User: The target is the bacterial molybdopterin synthase sulfur carrier subunit.

Target sequence: MATVIIPAPLRVFSNGESKAEVPGATLGALLRALDDRYPGIYDRVVAEGRVRPELAIAIDGEAASYSLHEPLRPNADITIIPAIGGG

Starting nanobody sequence: DVQLVESGGGLVQAGGSLRLSCAASGFTFSDYDMYWGRQAPGKGREWVSGIVAADQGTAYASSVKGRFTISRDNAKNTLYLQMNNLKPEDTALYYCAKLPDDEYDDGSVLETAYWGQGTQVTVSS

Folding the sequences together gives this model.
Amino acid sequence: MATVIIPAPLRVFSNGESKAEVPGATLGALLRALDDRYPGIYDRVVAEGRVRPELAIAIDGEAASYSLHEPLRPNADITIIPAIGGG
Amino acid sequence: DVQLVESGGGLVQAGGSLRLSCAASGFTFSDYDMYWGRQAPGKGREWVSGIVAADQGTAYASSVKGRFTISRDNAKNTLYLQMNNLKPEDTALYYCAKLPDDEYDDGSVLETAYWGQGTQVTVSS
């Protein structure tokens, strides 16, 4: 089970919950499992087969442009956080 | 009115440490994810670190992971960035930021963030 930290703008989908434990061997599978618990959250995070550009994903504290196929360790820490623009 | 005021910058030698502060007012600080960004001379603004409002989930750019630590004190409406093992390439104007309440529904979140005036960090070799 991975731990997912849900940012404030997405908590309308999680009924105010900021943390969830969900399964997933890849980032995409994890986000689908998150949607099973909180319907609607997948489409807010993912568009056109990738994480939306207005969001950043940190895996074990490191943010990068991860694909949905990115493998996850069994107890990964995932933080979803709105990205801020660097020009 | 939203105000974000950064402080704690200065001149430091490579390998040194600084702690930046961002004093926030005009909004309920504890409700918002908060961010640090920076702008080096002649470059665009880049994202450095973020912290989620409720559970202090954190994220870092690869260039600072393991050296910088973001934190917040909701009782003091203050965001912090502890910067250790500073390098000349960390030289930049550092800004804190928050997003508006309804920013994410139009997909233009990056263009409408609230920013402070910035605090200068200069790392000499």

Reply: All structures and binding changes here are computed predictions, unconfirmed by measurement.

User: Numbering each chain sequentially, binder Tyr35 in CDR1 lies against target Ile81, Pro82 and Ile84 and hydrogen-bonds to the Pro82 backbone. Is p.Tyr35Lys expected to increase affinity?

Reply: Yes, an increase is expected, and this candidate becomes the running best. Lys35 hydrogen-bonds to the backbone of target Gly87. Binder Ser62 and Leu99 gain packing with target Glu62 and Ile81 respectively, while binder Leu110 and Trp115 lose target Ile84. A flexible amine may suit the exposed carbonyls of the target's tail better than a rigid ring does.

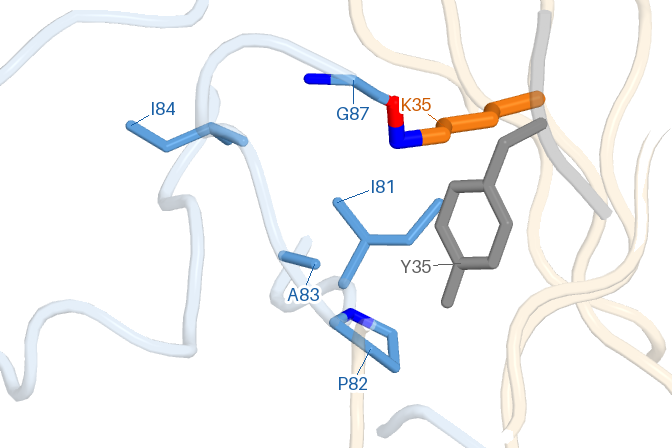
The p.Tyr35Lys site, with the old side chain gray, the new one orange, and target Ile81, Pro82, Ile84 and Gly87 blue. These views use one predicted model apiece and draw its polar contacts as dashes; some don't hold up in repeat predictions, and the text doesn't count them.

User: Binder Pro100 in CDR3 rests on target Pro82. Categorise p.Pro100Phe: affinity-enhancing, affinity-reducing or affinity-neutral.

Reply: Strongly affinity-reducing, by prediction. No reliable binding arrangement emerges, so the new contacts are unknown. Proline may hold the loop in a useful shape.

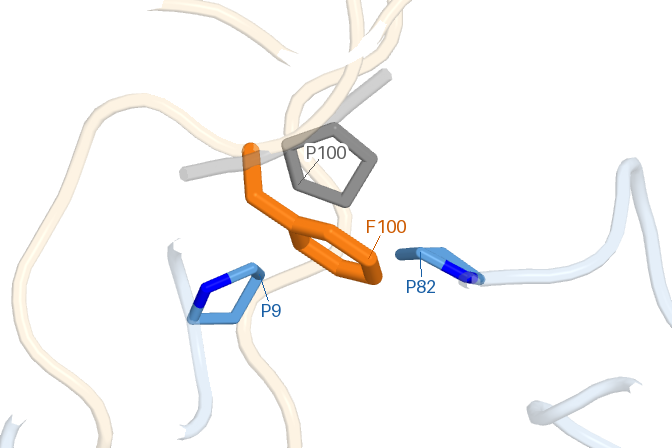
The p.Pro100Phe site with target Pro9 and Pro82.

User: Binder Asp33 in CDR1 contacts target Pro7 and hydrogen-bonds to the Ala8 backbone. What's the verdict on p.Asp33Ile?

Reply: Unfavourable, with much weaker predicted binding and no dependable placement of the binder. Isoleucine's side chain cannot make that hydrogen bond, which is the likely cost.

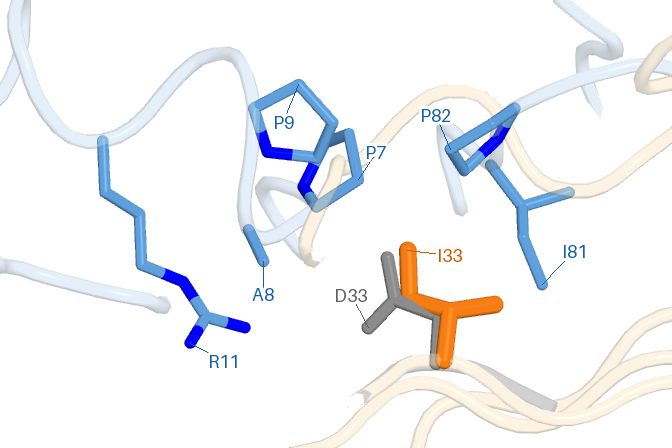
The p.Asp33Ile variant laid onto the earlier pose, near target Pro7 and Ala8.

User: In CDR2, Ala53 grazes target Arg11, and Ala59 grazes target Ala58, Gly61 and Ile81. In CDR3, Leu99 meets target Ile81 and Pro82. Are p.Ala53Gln, p.Ala59Ser and p.Leu99Val together expected to increase affinity?

Reply: No; a large decrease is expected, and the complex is uncertain. Valine may fall short of the hydrophobic patch, or glutamine may crowd CDR2, but the effects cannot be separated.

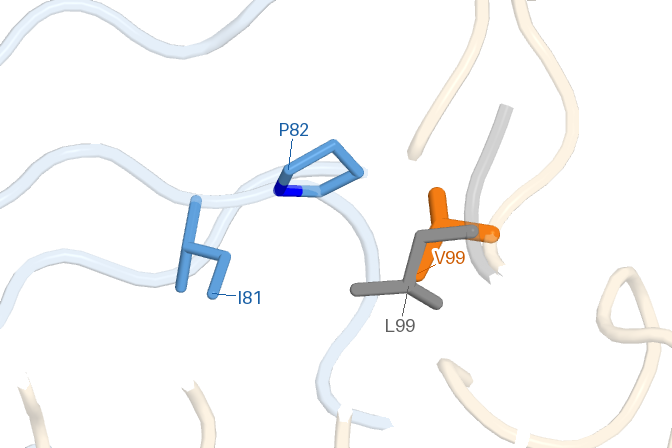
The p.Leu99Val site overlaid on the earlier pose, with target Ile81 and Pro82.

User: Binder Asp33 bonds to target Ala8. In CDR2, Ala54 skims target Ile5, Arg11 and Ser18, and Asp55 hydrogen-bonds to that serine. Categorise p.Asp33Met with p.Ala54His and p.Asp55Asn.

Reply: Predicted to be sharply affinity-reducing, with no trustworthy pose. Losing the Asp33 hydrogen bond could be enough, though the other substitutions may contribute.

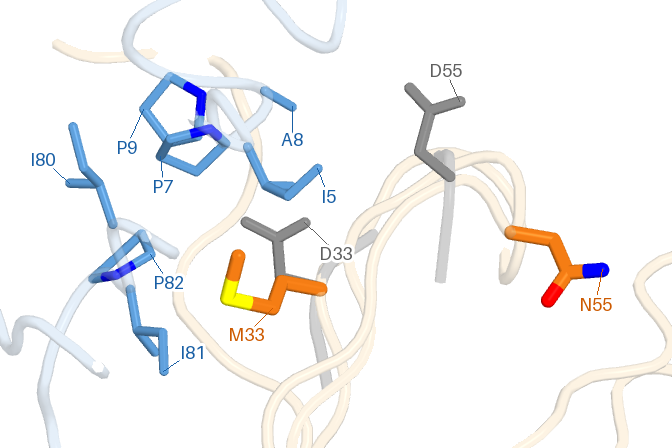
The p.Asp33Met and p.Asp55Asn sites with target Ile5, Pro7, Ala8 and Ile81.

User: What's the verdict on p.Asp33Ile, p.Ala53Glu and p.Ala54Gln, which replace that same aspartate and both alanines bordering target Arg11?

Reply: Unfavourable: computed binding is far weaker, and the binder has no clear placement. Glutamate could in principle pair with the arginine, but the added substitutions do not rescue p.Asp33Ile.

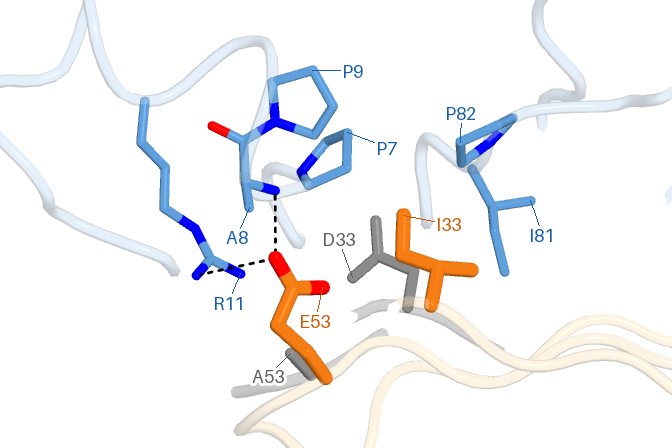
The p.Asp33Ile and p.Ala53Glu sites with target Pro7, Ala8 and Arg11.

User: Binder Gly57 in CDR2 lightly touches target Ile5 and Thr79. Is p.Gly57Met expected to increase affinity?

Reply: No; a large decrease is expected, without a convincing bound structure. Methionine may not fit here, or the loop may need backbone angles that favour glycine.

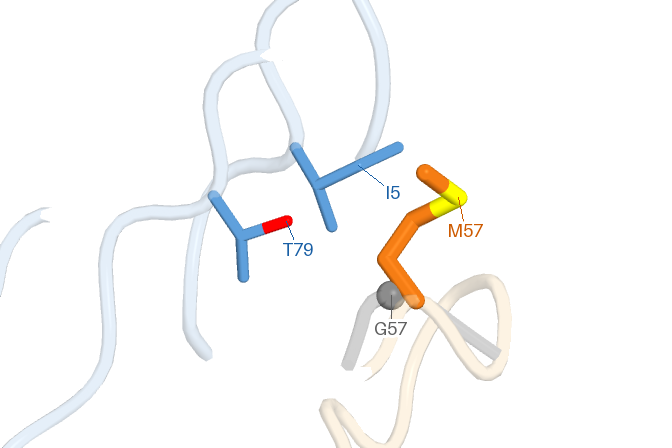
The p.Gly57Met variant laid onto the earlier pose, beside target Ile5 and Thr79.

User: Binder Val52 in CDR2 sits against target Ile5 and Ile81. Categorise p.Val52Thr.

Reply: Affinity-enhancing in the predictions, so it joins Lys35 in the running best. Thr52 keeps both contacts, and binder Asp55 gains packing against target Ile5. Threonine preserves valine's branched shape while adding a hydroxyl, which may suit a partly exposed spot on these target strands.

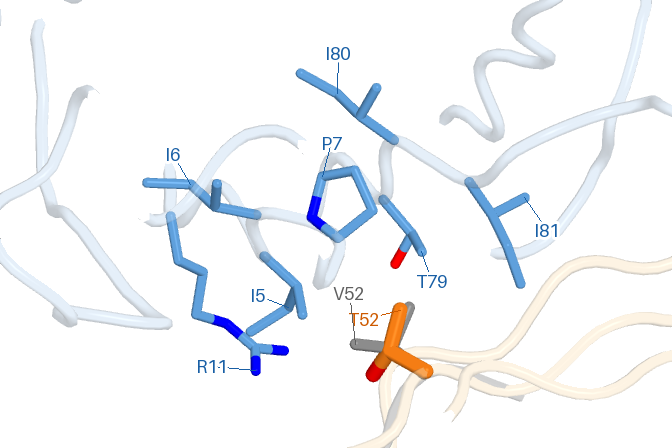
The p.Val52Thr site with target Ile5, Pro7 and Ile81.

User: Binder Asp33 now touches target Pro7, Ile81 and Pro82 while bonding to Ala8. Binder Lys35 now bonds to the target Ile84 backbone, and binder Ala59 brushes target Ala58, Gly61, Ala63 and Ile81. What's the verdict on p.Asp33Gly, p.Lys35Leu and p.Ala59Met together?

Reply: Unfavourable, with far weaker binding expected and no reliable complex. Both side-chain hydrogen bonds become impossible and position 59 gains bulk; any of these could be responsible.

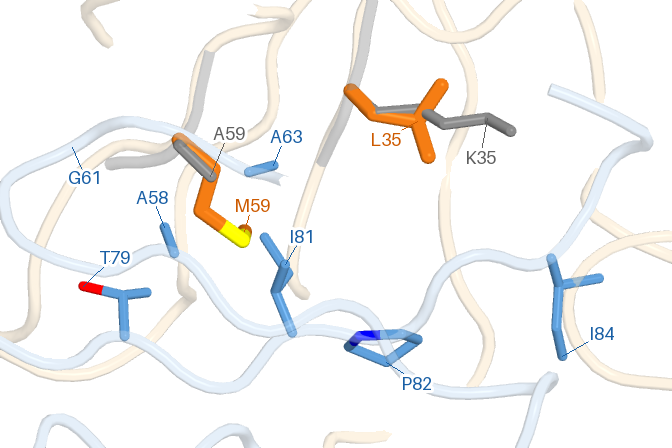
The p.Ala59Met and p.Lys35Leu sites overlaid on the earlier pose, with target Ala58, Ile81 and Ile84.

User: With Thr52 in place and binder Asp33 making those contacts, is p.Asp33Ile alone expected to increase affinity?

Reply: No; a large decrease is again expected, and the pose is unresolved. A hydrophobic side chain apparently cannot replace the bond to target Ala8, even among nonpolar neighbours.

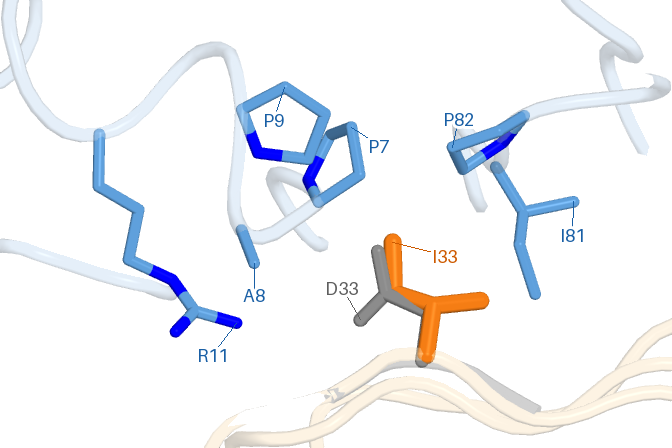
The p.Asp33Ile variant laid onto the earlier pose, with target Pro7, Ala8, Ile81 and Pro82.

User: In CDR2, Thr58 grazes target Ala58, Gly61 and Thr79. In CDR3, Glu103 forms a salt bridge with target Arg44, while Asp106 has no lasting contact. Categorise p.Thr58Met with p.Glu103Pro and p.Asp106Lys.

Reply: Affinity-enhancing, as modelled, and all three enter the running best. Pro103 gives up the salt bridge and settles against target Pro9 and Pro82. Met58 keeps the same faint contacts, and Lys106 has no steady partner. Proline may add nonpolar packing and stiffen CDR3, but this candidate cannot assign the gain to one substitution.

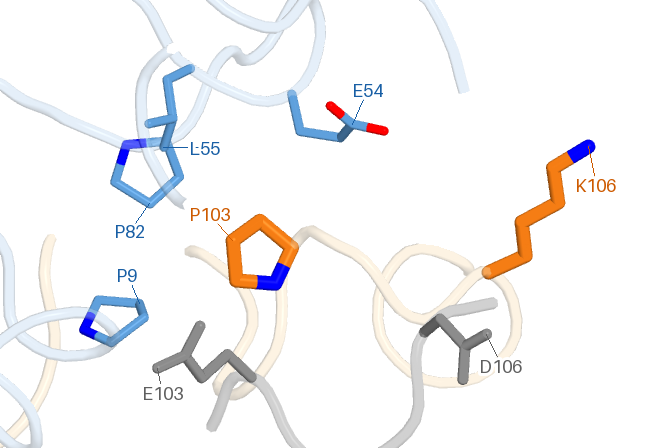
The p.Glu103Pro and p.Asp106Lys sites, the old binder laid onto the new pose, with target Pro9, Glu54 and Pro82.

User: Binder Ala59 still only brushes target Ala58, Gly61, Ala63 and Ile81. What's the verdict on p.Ala59Leu?

Reply: Unfavourable, with much weaker predicted binding. Leu59 presses against target Ala58, Thr79 and Ile81, and binder Trp115 regains target Ile84. However, binder Lys35 and Ser62 lose their hydrogen bonds to target Ile84 and Glu62, and binder Tyr60 loses packing with target Gly61. The extra bulk seems to buy local contact by disturbing the wider interface.

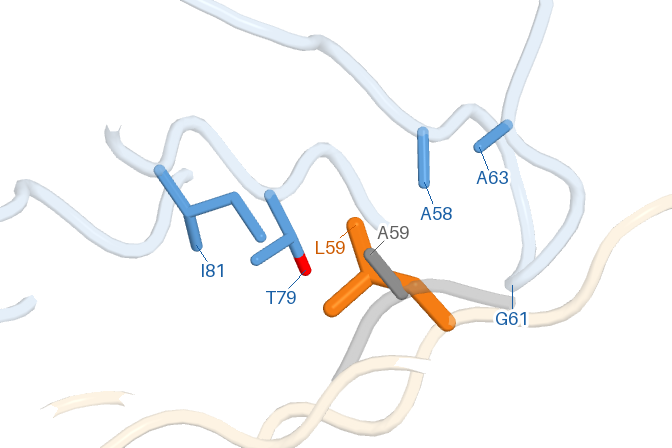
The p.Ala59Leu site with target Ala58, Thr79 and Ile81.

User: Binder Asp55 contacts target Ile5 and Lys19 and bonds to Ser18. Binder Leu99 covers target Ile81, Pro82 and Ile84, and binder Pro103 meets target Pro9 and Pro82. Are p.Asp55Ser, p.Leu99Trp and p.Pro103Gln together expected to increase affinity?

Reply: No; a large decrease is expected. Ser55 and Gln103 make no stable contacts, while Trp99 lies on target Pro82, Ala83 and Ile84. Binder Gln56 takes over target Ile5 and Ser18, but binder Tyr104 loses its hold on target Arg44, and binder Tyr60 its packing with target Gly61. These scattered losses probably outweigh the gains, with no single substitution clearly to blame.

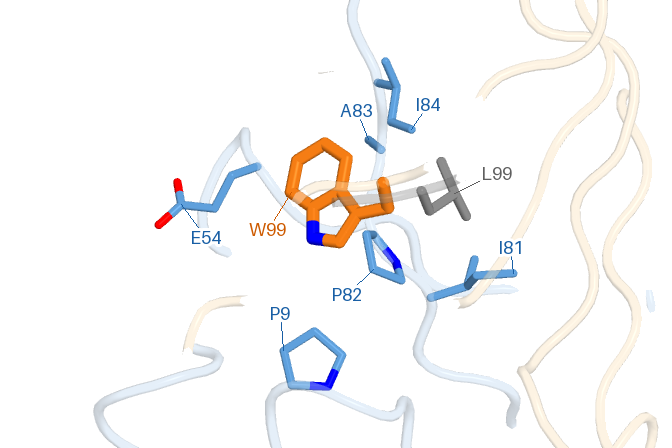
The p.Leu99Trp site with target Ile81, Pro82, Ala83 and Ile84.

User: Binder Asp33 retains its bond to target Ala8 and its contacts with Pro7, Ile81 and Pro82. Categorise p.Asp33Leu.

Reply: Predicted to be strongly affinity-reducing, leaving no credible pose. Leucine resembles aspartate in shape, which suggests that the carboxylate is what matters.

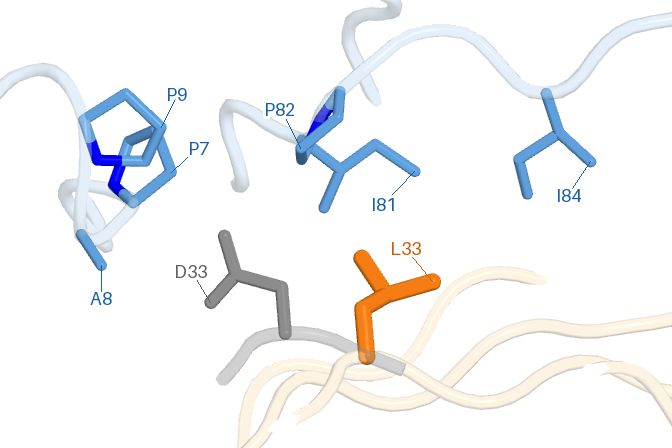
The p.Asp33Leu site with target Pro7, Ala8, Ile81 and Pro82.

User: Binder Pro100 now only skims target Pro9 and Pro82. What's the verdict on p.Pro100Phe in this setting?

Reply: Unfavourable, with weaker computed binding, though the drop is smaller than before. Phe100 finds no steady partner. Binder Pro103 loses target Pro82, and binder Tyr104 loses both its hydrogen bond to the target Arg44 backbone and its contact with Glu54. Pro100 probably helps by positioning its neighbours.

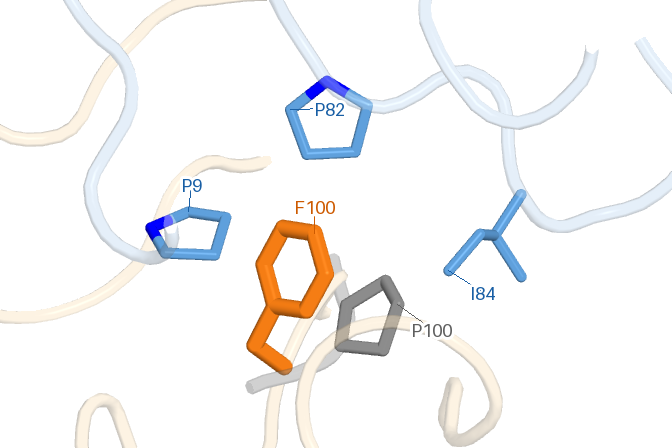
The p.Pro100Phe site with target Pro9, Pro82 and Ile84.

User: Binder Thr52 rests on target Ile5 and Ile81, binder Ala53 grazes target Ala8 and Arg11, and Leu110 in CDR3 has no persistent contact. Are p.Thr52Gln, p.Ala53Val and p.Leu110Ile together expected to increase affinity?

Reply: No; a large decrease is expected, and the binder cannot be placed reliably. Larger side chains at 52 and 53 may crowd the interface, although an effect of Ile110 on the loop cannot be excluded.

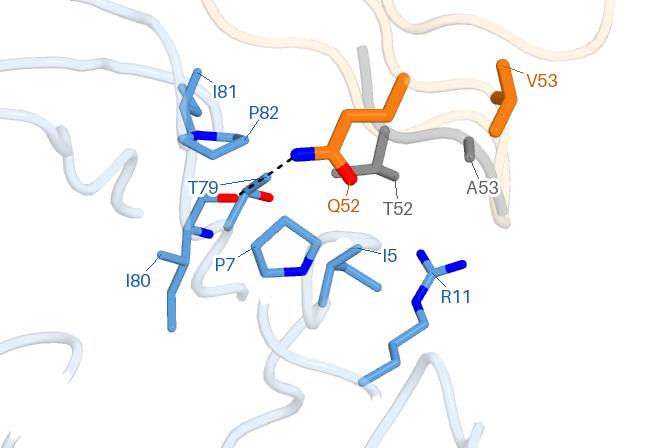
The p.Thr52Gln and p.Ala53Val sites with target Ile5, Arg11 and Ile81.

User: Binder Lys35 touches target Ile84 and bonds to its backbone, binder Thr52 meets target Ile5 and Ile81, and binder Ala54 skims target Ile5, Arg11 and Ser18. Categorise p.Lys35Arg with p.Thr52Trp and p.Ala54Thr.

Reply: Heavily affinity-reducing, by prediction, with no well-defined complex. Tryptophan may be too large for position 52, so this says little about arginine alone at 35.

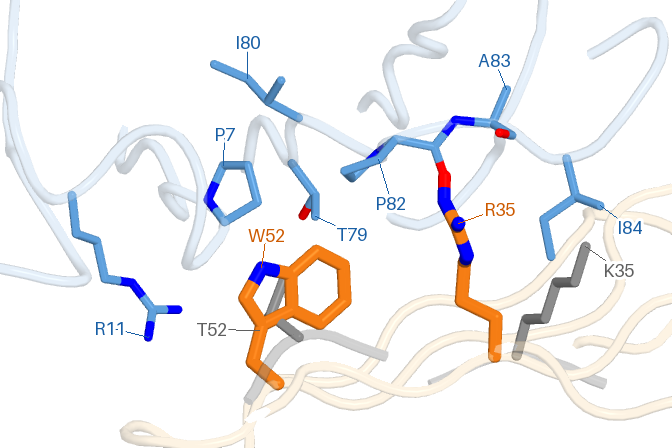
The p.Thr52Trp and p.Lys35Arg sites with target Pro7, Thr79, Pro82 and Ile84.

User: What's the verdict on p.Lys35Tyr, which swaps the lysine bonded to target Ile84 for the starting tyrosine?

Reply: Unfavourable, with far weaker predicted binding. Tyr35 lies against target Ile81, Pro82 and Ile84 without a hydrogen bond, and the binder shifts. Binder Asp33, Asp55 and Tyr60 lose packing with target Pro82, Ile5 and Gly61 respectively. Lysine thus appears to help seat the whole interface.

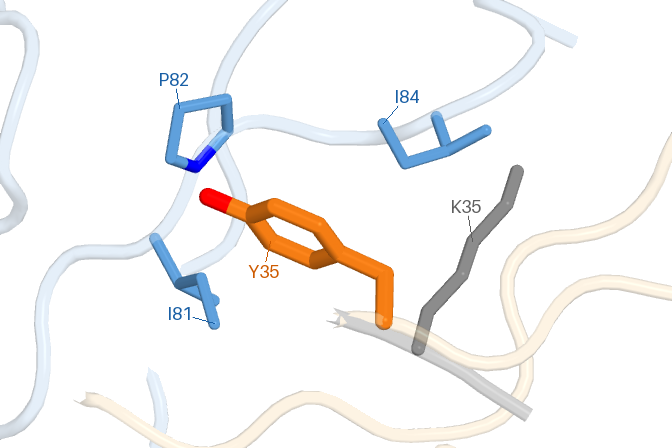
The p.Lys35Tyr site with target Ile81, Pro82 and Ile84.

User: Which candidate ranks highest overall?

Reply: The one carrying p.Tyr35Lys, p.Val52Thr, p.Thr58Met, p.Glu103Pro and p.Asp106Lys. It is predicted to bind far better than the start, with a confidently modelled interface.

Its sequence: DVQLVESGGGLVQAGGSLRLSCAASGFTFSDYDMKWGRQAPGKGREWVSGITAADQGMAYASSVKGRFTISRDNAKNTLYLQMNNLKPEDTALYYCAKLPDDPYDKGSVLETAYWGQGTQVTVSS

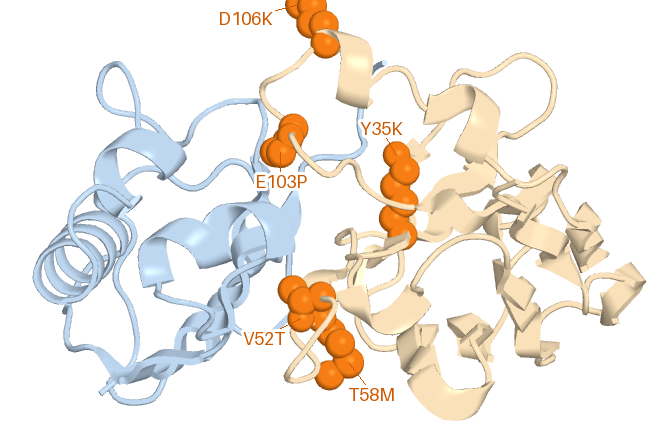
The whole complex, with the target pale blue, the binder pale orange and side chains that differ from the start as orange spheres.

User: What does this target want from a binder?

Reply: The predictions favour compact packing over target Ile5, Pro7, Pro9, Ile81, Pro82 and Ile84, anchored by hydrogen bonds to the target's backbone. The clearest preferences in the binder are aspartate at 33, bonding to target Ala8, and lysine at 35, reaching the target's tail. A small, branched threonine suits 52, and proline suits 100.

Binder Leu99 and Pro103 supply nonpolar packing, while binder Asp55 and Tyr104 hydrogen-bond to target Ser18 and Arg44, though none of these is varied alone. The framework contributes too: Trp47 covers target Ala63 and Ile84, the Tyr60 backbone pairs with target Gly61 and Ala63, and Ser62 and Lys65 meet target Glu62.

The predictions argue against hydrophobic replacements at binder position 33, tyrosine at 35, phenylalanine at 100, and added bulk at 57, 59 and probably 52. A small residue that hardly touches this target does not necessarily mark room for a larger one.